# Nanobody mutations against PhnF, a GntR-family regulator

The surface this nanobody covered on PhnF, the transcriptional regulator of the phosphonate C-P lyase system from the Terrabacteria group, was made of two helical stretches, their neighbouring loops and a short piece of strand. Every structure and verdict on binding here was computed, and none was measured.

Target sequence: MYRRAPVPLYYQLKELIRDKIRSGEWAEGMRLPSERELCEQYGVSRMTVRQSITDLVHEGLLYREQGRGTFVRRARINQQLDRLTSFTEDMLNRGQTPNARVLSAGMCEADSMVAERLQLPPGQEVFRLYRLRTSDGEPLALELTHIYFPGCERLLEEDLEHNSLYVLLETKYGIALVEALQEVEAGLAGKEEANLLRISPGSPVLLTRRTTYTDHGHPVEYAVSTYRGDRYTFCTRLTREWR

Starting nanobody: QVQLVESGGGLVQAGGSLRLSCAASGNFRYINAMGWYRQTPGSQRELVATIIYDFNGNAGNTNYVDSVKGRFTISGDNAKNTVYLQMSSLKPEDTAVYYCNLVAIVVGRPTYQRYWGQGTQVTVSS

Modelled complex:
Amino acid sequence: MYRRAPVPLYYQLKELIRDKIRSGEWAEGMRLPSERELCEQYGVSRMTVRQSITDLVHEGLLYREQGRGTFVRRARINQQLDRLTSFTEDMLNRGQTPNARVLSAGMCEADSMVAERLQLPPGQEVFRLYRLRTSDGEPLALELTHIYFPGCERLLEEDLEHNSLYVLLETKYGIALVEALQEVEAGLAGKEEANLLRISPGSPVLLTRRTTYTDHGHPVEYAVSTYRGDRYTFCTRLTREWR
Amino acid sequence: QVQLVESGGGLVQAGGSLRLSCAASGNFRYINAMGWYRQTPGSQRELVATIIYDFNGNAGNTNYVDSVKGRFTISGDNAKNTVYLQMSSLKPEDTAVYYCNLVAIVVGRPTYQRYWGQGTQVTVSS
């Protein structure tokens, strides 16, 4: 910090913190020193520290967790929409450990939307799975999945917290997953969703609805997922037809 | 660049035993499953046994076709990317070419991919 510089001290502290993040000295997900510690370390007022931190939070470089402190924001995941991949595959390709917490699992009667998307008679029993998806311990998404195939109740016996559902379907149950229709829309986190995802109520989320089909054209999975808007960007490559 | 090398096939009398092995090599980001399939002439490949690995590398799920339950045992050595099939109480109906199968994410590919070995002949005489 240079007190004689022509710029305000809060701006100088902001740029110093930004440089620590850019250089990797302060890693993604790291907890920052407390406001007191920053005051002592750089010889600046509490007001200066607060302004610098608040500005960096507004710029999306930092975030606050209630009761836990201020953290370096993790980069957004660029999830490609041009291939059918699972959450598991996406995290493993990033060198991260995917996991889940099963919030509920069981057989239920398909409601009208699930029955329509899975092309089932009204009231058909289906396997219902609600999971909090994590990567390296960070909550990223809530997934509500409905599955139907003859014998799907056997999925209750599987460890769906530490195993890929898609790999189980393909290798143990002989179900080839070849195509999906996926819709993406904006939403706001409800209170329970926000608590599970460790974000503030009303935070932006990306909502997806995926219907996944077998190689025989039968829908086997209908998944409704809520992704943290601060952690995901959905990407696709588009080509223009002019040749 | 992915290779599966099978060994252990051969001719055996009914009631006998064989042990198949399969070693995988390649630039794997993660091995998700290894297993064995078999095929007789004019038929589709049939699942025999699989190991599905959890994200910690533990062999948490094994699966067998009903006709081999109690007679065949699949096992793995994760340090060597190797899977074994111990076949006991062999029957003439078990005569087939046995293929190793690998499901893995390799560096540079976005999804799980399936890989097959060259096959090893198992012949059970009556």
């Amino acid at each position: 910090m240079y007190r004689r510089a022509p710029v305000p001290l809060y701006y100088q502290l902001k740029e110093l913190i930004r440089d620590k993040i850019r250089s990797g000295e302060w890693a993604e997900g790291m907890r920052l020193p407390s406001e007191r510690e920053l005051c002592e370390q750089y010889g600046v007022s509490r007001m200066t520290v607060r302004q610098s931190i608040t500005d960096l939070v507004h710029e999306g470089l930092l975030y606050r967790e209630q009761g836990r402190g201020t953290f370096v924001r993790r980069a957004r995941i660029n999830q490609q929409l041009d291939r059918l991949t699972s959450f598991t595959e996406d995290m493993l390709n990033r060198g991260q450990t995917p996991n889940a917490r099963v919030l509920s699992a069981g057989m239920c009667e398909a409601d009208s939307m699930v029955a329509e998307r899975l092309q089932l008679p009204p009231g058909q029993e289906v396997f219902r799975l609600y999971r909090l998806r994590t990567s390296d311990g960070e909550p990223l998404a809530l997934e509500l999945t409905h599955i139907y195939f003859p014998g799907c109740e056997r999925l209750l016996e599987e460890d769906l917290e530490h195993n890929s559902l898609y790999v189980l379907l393909e290798t143990k149950y002989g179900i080839a997953l070849v195509e999906a229709l996926q819709e993406v829309e904006a939403g706001l986190a409800g209170k329970e969703e926000a608590n599970l995802l460790r974000i503030s109520p009303g935070s932006p989320v990306l909502l997806t609805r995926r219907t996944t089909y077998t190689d025989h054209g039968h829908p086997v999975e209908y998944a409704v997922s809520t992704y943290r808007g601060d952690r995901y960007t959905f990407c696709t490559r588009l080509t223009r037809e002019w040749r | 660049q992915v290779q599966l090398v099978e060994s252990g096939g051969g001719l055996v009398q009914a009631g006998g035993s064989l042990r198949l092995s399969c070693a995988a090599s390649g630039n794997f980001r993660y091995i998700n499953a290894m297993g064995w399939y078999r095929q007789t002439p004019g038929s589709q490949r049939e699942l025999v046994a699989t190991i599905i690995y959890d994200f910690n590398g533990n062999a948490g799920n094994t699966n067998y076709v009903d006709s081999v339950k109690g007679r065949f045992t699949i096992s793995g050595d994760n340090a060597k990317n190797t899977v074994y099939l111990q076949m006991s109480s062999l029957k003439p109906e078990d005569t087939a070419v046995y293929y190793c199968n690998l499901v893995a994410i390799v560096v540079g590919r976005p999804t799980y991919q399936r890989y097959w070995g060259q096959g090893t002949q198992v012949t059970v005489s009556s």

Numbering runs sequentially along each chain, with no antibody scheme. A script chose the mutations, and each mutant was compared with the reference, the best design up to that point. The first reference was the starting nanobody, which the model could not place on the target with confidence.

## CDR3 and the base of CDR2

The first mutant changed Y to R at position 112, in CDR3. Without a reliable pose, the tyrosine had no known partners. By the model, the mutant was about as likely to bind as the start, which remained the reference. It could not be placed either, so the tie said little about this position.

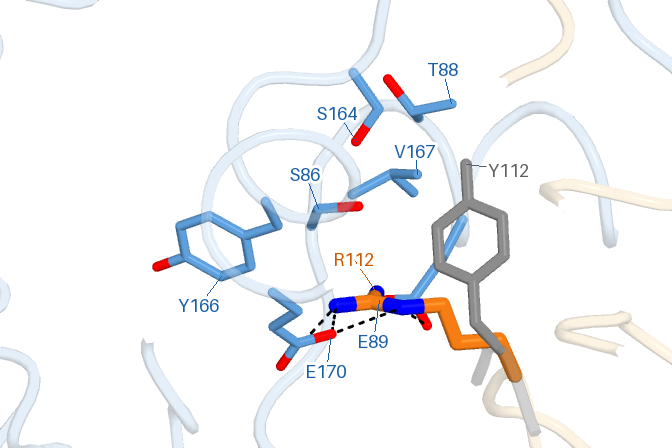
Y to R at position 112 near target E89, Y166, V167 and E170, with the old side chain gray, the new one orange and target residues blue. In every panel, a dashed line is a polar contact in that particular model; the discussion ignores those that don't recur across predictions.

Next came T to L at position 50, at the base of CDR2, where the threonine likewise had no assignable contacts. The model rated this mutant more likely to bind, and it became the reference. A credible pose appeared, with L50 resting against target T171. Leucine is longer and more hydrophobic than threonine, and it may have offered a better surface to the methyl group of T171.

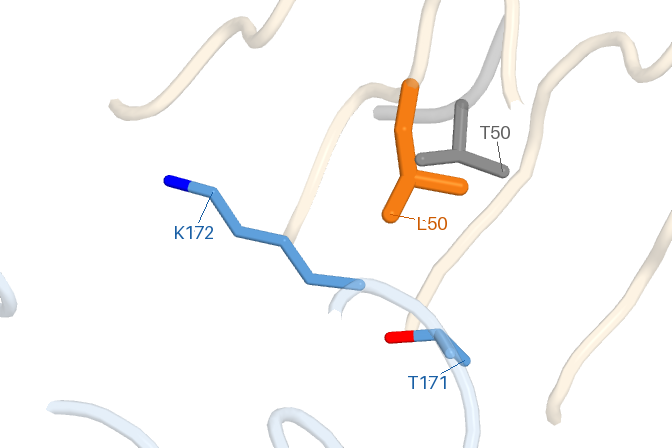
T to L at position 50, beside target T171 and K172.

## CDR3 along the target's helices

With L50 in place, T was changed to F at position 111. The threonine had lain against target T85 and E89. Predicted binding became less likely, and the mutation was dropped. The pose was no longer dependable, perhaps because a bulky ring with no hydrogen-bonding group suited this polar spot poorly.

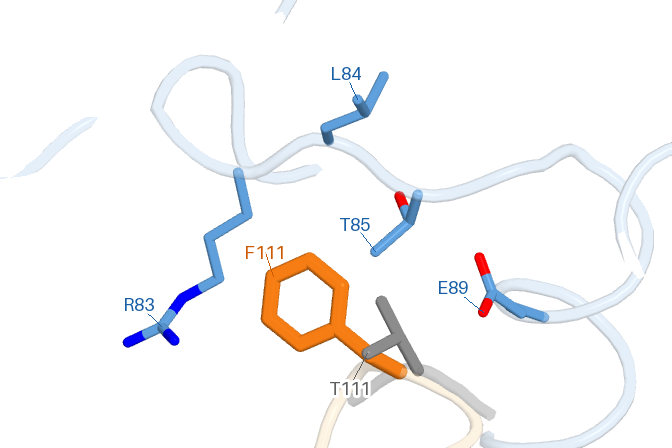
T to F at position 111, with target R83, L84, T85 and E89.

The following mutant had R to N at position 114, replacing an arginine that hydrogen-bonded to the backbone of target E170. It was less likely to bind, by the model, so R114 stayed. No trustworthy pose emerged. Asparagine can donate hydrogen bonds too, but it was probably too short to reach the same backbone.

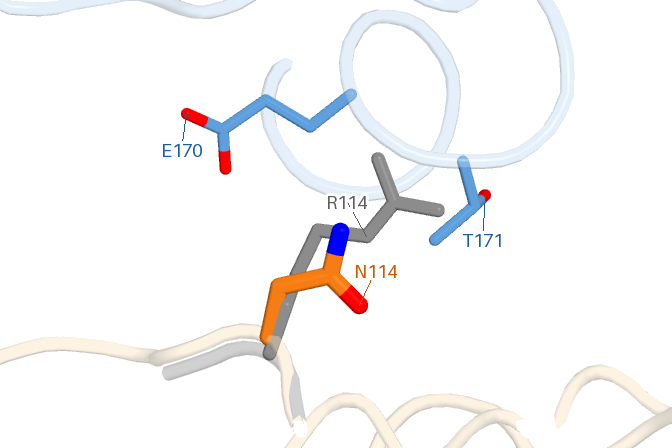
R to N at position 114, laid onto the earlier design's pose, with target E170 and T171.

## CDR2 against the H162 loop and the adjoining helix

I to M at position 52 altered a residue that only grazed target N163, L168 and T171. The predicted chance of binding was essentially unchanged, and the reference kept its isoleucine. Methionine made firmer contact with N163 and L168, which suggested that another hydrophobic chain of similar size could fit without adding much.

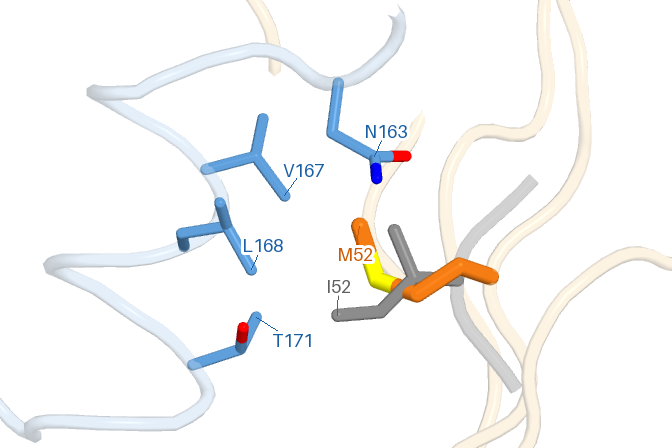
I to M at position 52, among target N163, V167, L168 and T171.

Then F was changed to I at position 55. The phenylalanine had nestled among target T88, P98, N99, H162, N163 and S164, and its backbone hydrogen-bonded to that of H162. The model judged the mutant less likely to bind, and it was set aside. Its placement became uncertain. Hydrophobicity alone seemed insufficient here, since a smaller, branched side chain cannot cover the same area as a flat ring.

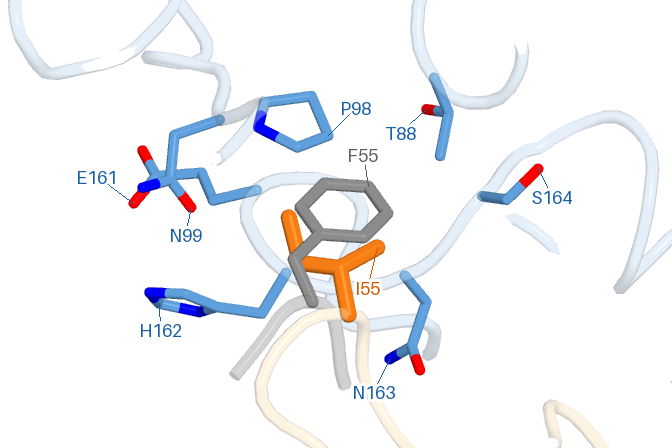
F to I at position 55, with target T88, P98, N99, H162, N163 and S164.

L to H at position 50 replaced the leucine that touched target T171. Binding was less likely in the prediction, so L50 was retained. As with the original threonine, the model found no convincing pose. Both residues are more polar than leucine, which fitted a preference for an aliphatic side chain here.

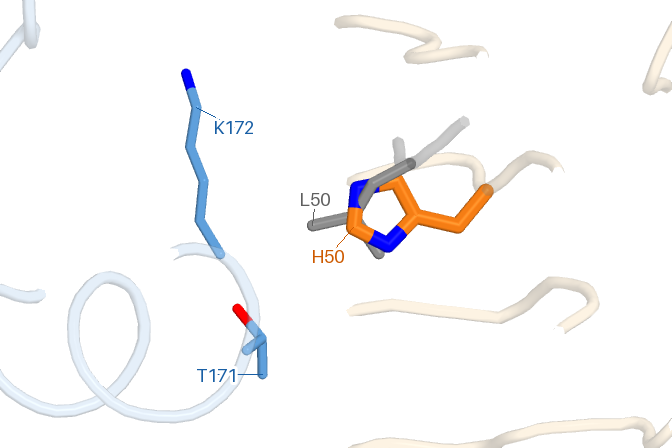
L to H at position 50, beside target T171 and K172.

Another mutant carried D to N at position 54, where the aspartate leaned on target H162. This one came out more likely to bind, by the model, and took over as the reference. N54 still leaned on H162, while binder I52 now sat firmly against target L168. The mutation removed a negative charge with little change in shape, which may have helped near a loop containing the target's acidic D159 and E161. The contacts alone did not establish that.

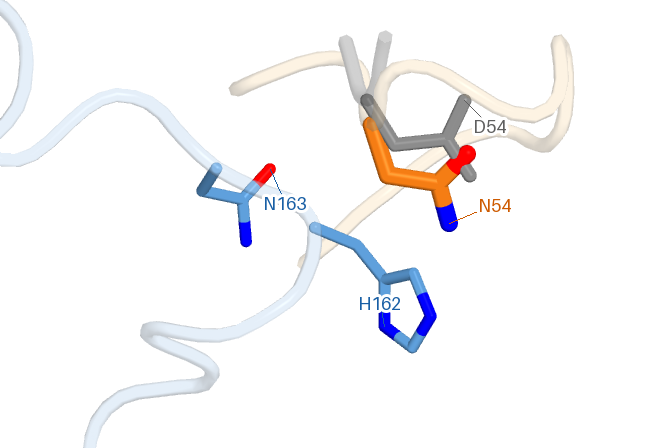
D to N at position 54, next to target H162 and N163.

## The helix face around V167

On the reference carrying L50 and N54, Y was changed to I at position 112. The tyrosine had touched target E89, Y166, V167 and E170. It hydrogen-bonded to E170 and the backbone of Y166, and its own backbone bonded to E89. The model found the mutant about equally likely to bind, and the reference stood.

I112 kept the backbone bond and the packing against E89 and V167, but lost Y166 and E170. Elsewhere, binder R29 picked up target L92 and binder N56 picked up H162, while binder I52 let go of L168 and binder T111 left T85 and E89. These shifts may have balanced out, or the tyrosine's side-chain bonds may have mattered less than their appearance suggested.

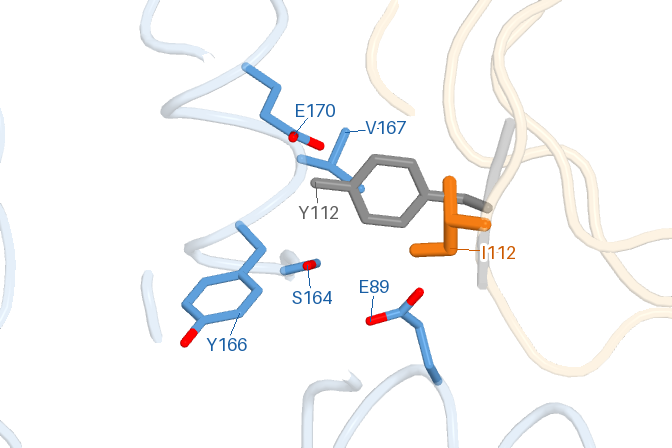
Y to I at position 112, with target E89, Y166, V167 and E170.

I to R at position 52 came next, at an isoleucine now packed against target N163 and L168. The mutant was far less likely to bind, by the model, and was discarded. The complex could no longer be posed with confidence. Since methionine had been tolerated, the likely trouble was forcing a large, charged group against the hydrophobic L168.

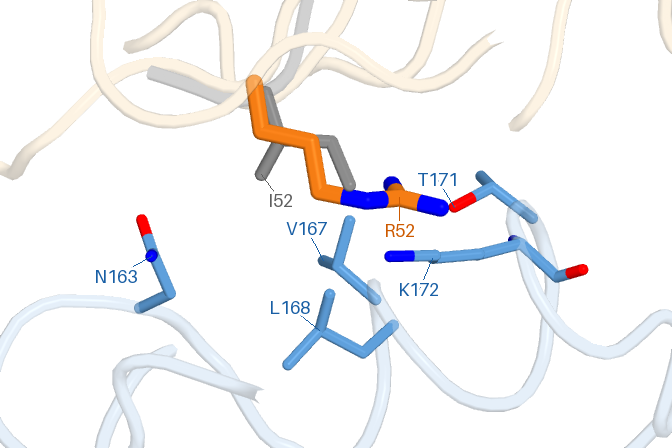
R replacing I at position 52, laid onto the earlier design's pose, with target N163, V167, L168, T171 and K172.

In CDR1, N was changed to W at position 32, where the asparagine touched target V167. The model made binding less likely, so N32 remained. Tryptophan kept V167 and also reached target T88, L92 and S164, but binder I105 lost its contacts with E89 and L92. The large ring probably gained its own contacts by crowding CDR3 out of place.

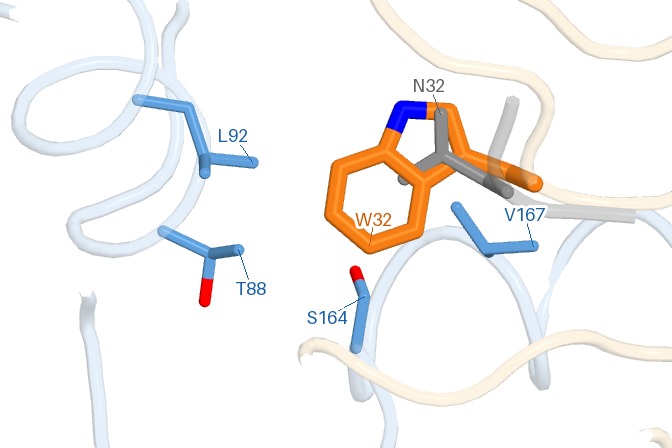
N to W at position 32, with target T88, L92, S164 and V167.

## Contacts with the target's backbone

F to T at position 55 replaced the ring that, in this reference, lay among target T88, P98, H162, N163 and S164. This mutant was predicted to be less likely to bind and was not kept. Threonine preserved the backbone bond to H162, touched P98 and added a hydrogen bond to the P98 backbone, but the remaining packing disappeared. Together with the isoleucine result, this pointed to the ring's broad coverage as the valuable feature.

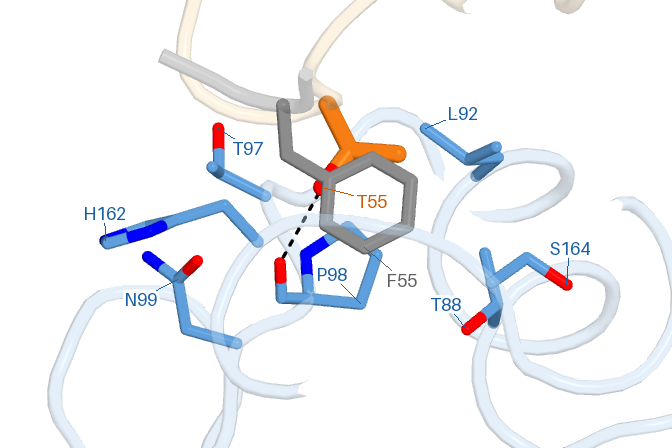
F to T at position 55, with target T88, P98, N99, H162 and S164.

R to N at position 114 was then tried on the reference containing N54, where the arginine still bonded to the backbone of target E170. Once again the model considered binding less likely, and arginine stayed. This time there was a pose to inspect, and N114 made no consistent contact with the target. That supported the idea that reach mattered, although the lost positive charge near E170 could also have contributed.

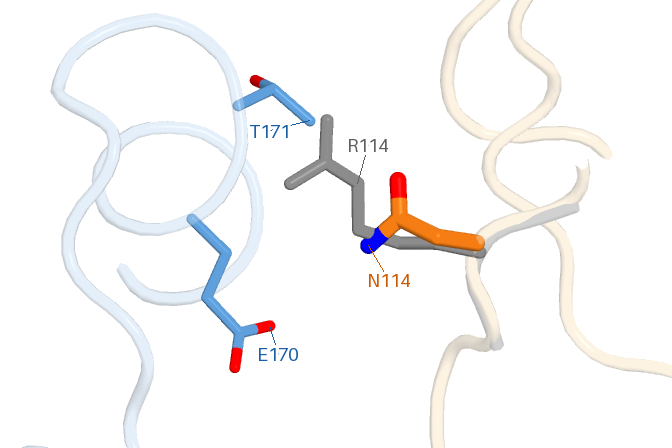
R to N at position 114, near target E170 and T171.

T to N at position 111 changed the threonine lying against target T85 and E89. By the model, the mutant was more likely to bind, and it became the reference. N111 hydrogen-bonded to E89 and to the backbone of target L84. Its amide apparently satisfied polar groups that threonine had not engaged and that phenylalanine's ring could not.

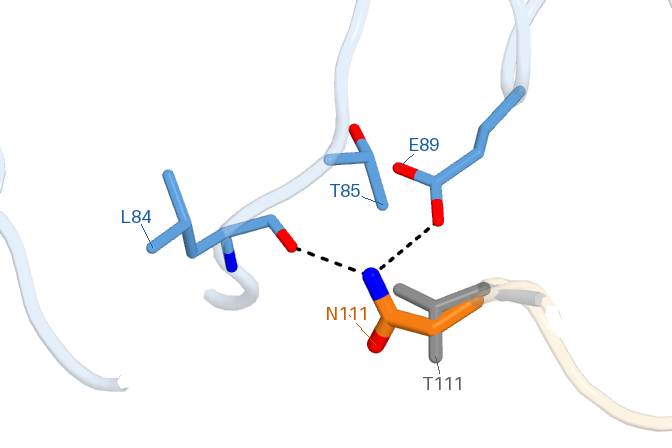
T to N at position 111, with target L84, T85 and E89.

## The resulting complex

The best design combined T to L at position 50, D to N at position 54 and T to N at position 111. The model placed it confidently and rated it far more likely to bind than the start.

Final nanobody: QVQLVESGGGLVQAGGSLRLSCAASGNFRYINAMGWYRQTPGSQRELVALIIYNFNGNAGNTNYVDSVKGRFTISGDNAKNTVYLQMSSLKPEDTAVYYCNLVAIVVGRPNYQRYWGQGTQVTVSS

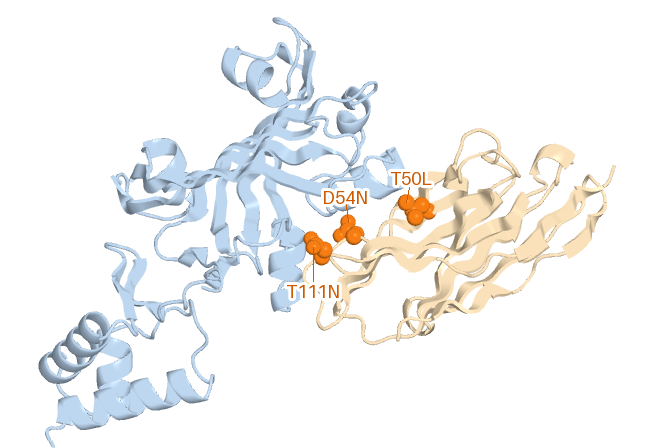
The whole final complex, with the target pale blue, the binder pale orange and the side chains that differ from the start as orange spheres.

## What this surface wanted from a binder

In CDR2, the predictions favored a broad aromatic ring at position 55 to span target T88, P98 and the H162 loop. They also favored isoleucine or methionine at 52 against L168, and neutral asparagine at 54 beside H162. Leucine was preferred at 50, although its contact with T171 was absent from the final model, so its role may have been indirect.

In CDR3, they favored an amide at 111 for target L84 and E89, and a long arginine at 114 for the E170 backbone. Position 112 accepted tyrosine or isoleucine, both of which kept contact with E89 and V167. Binder R29, Y30, I105 and P110 lined the area around target L92 and N93, but these positions were never varied.

The changes to avoid, by the model, were arginine at 52 above all, then bulky rings at 32 or 111, smaller side chains at 55 or 114, and polar residues at 50.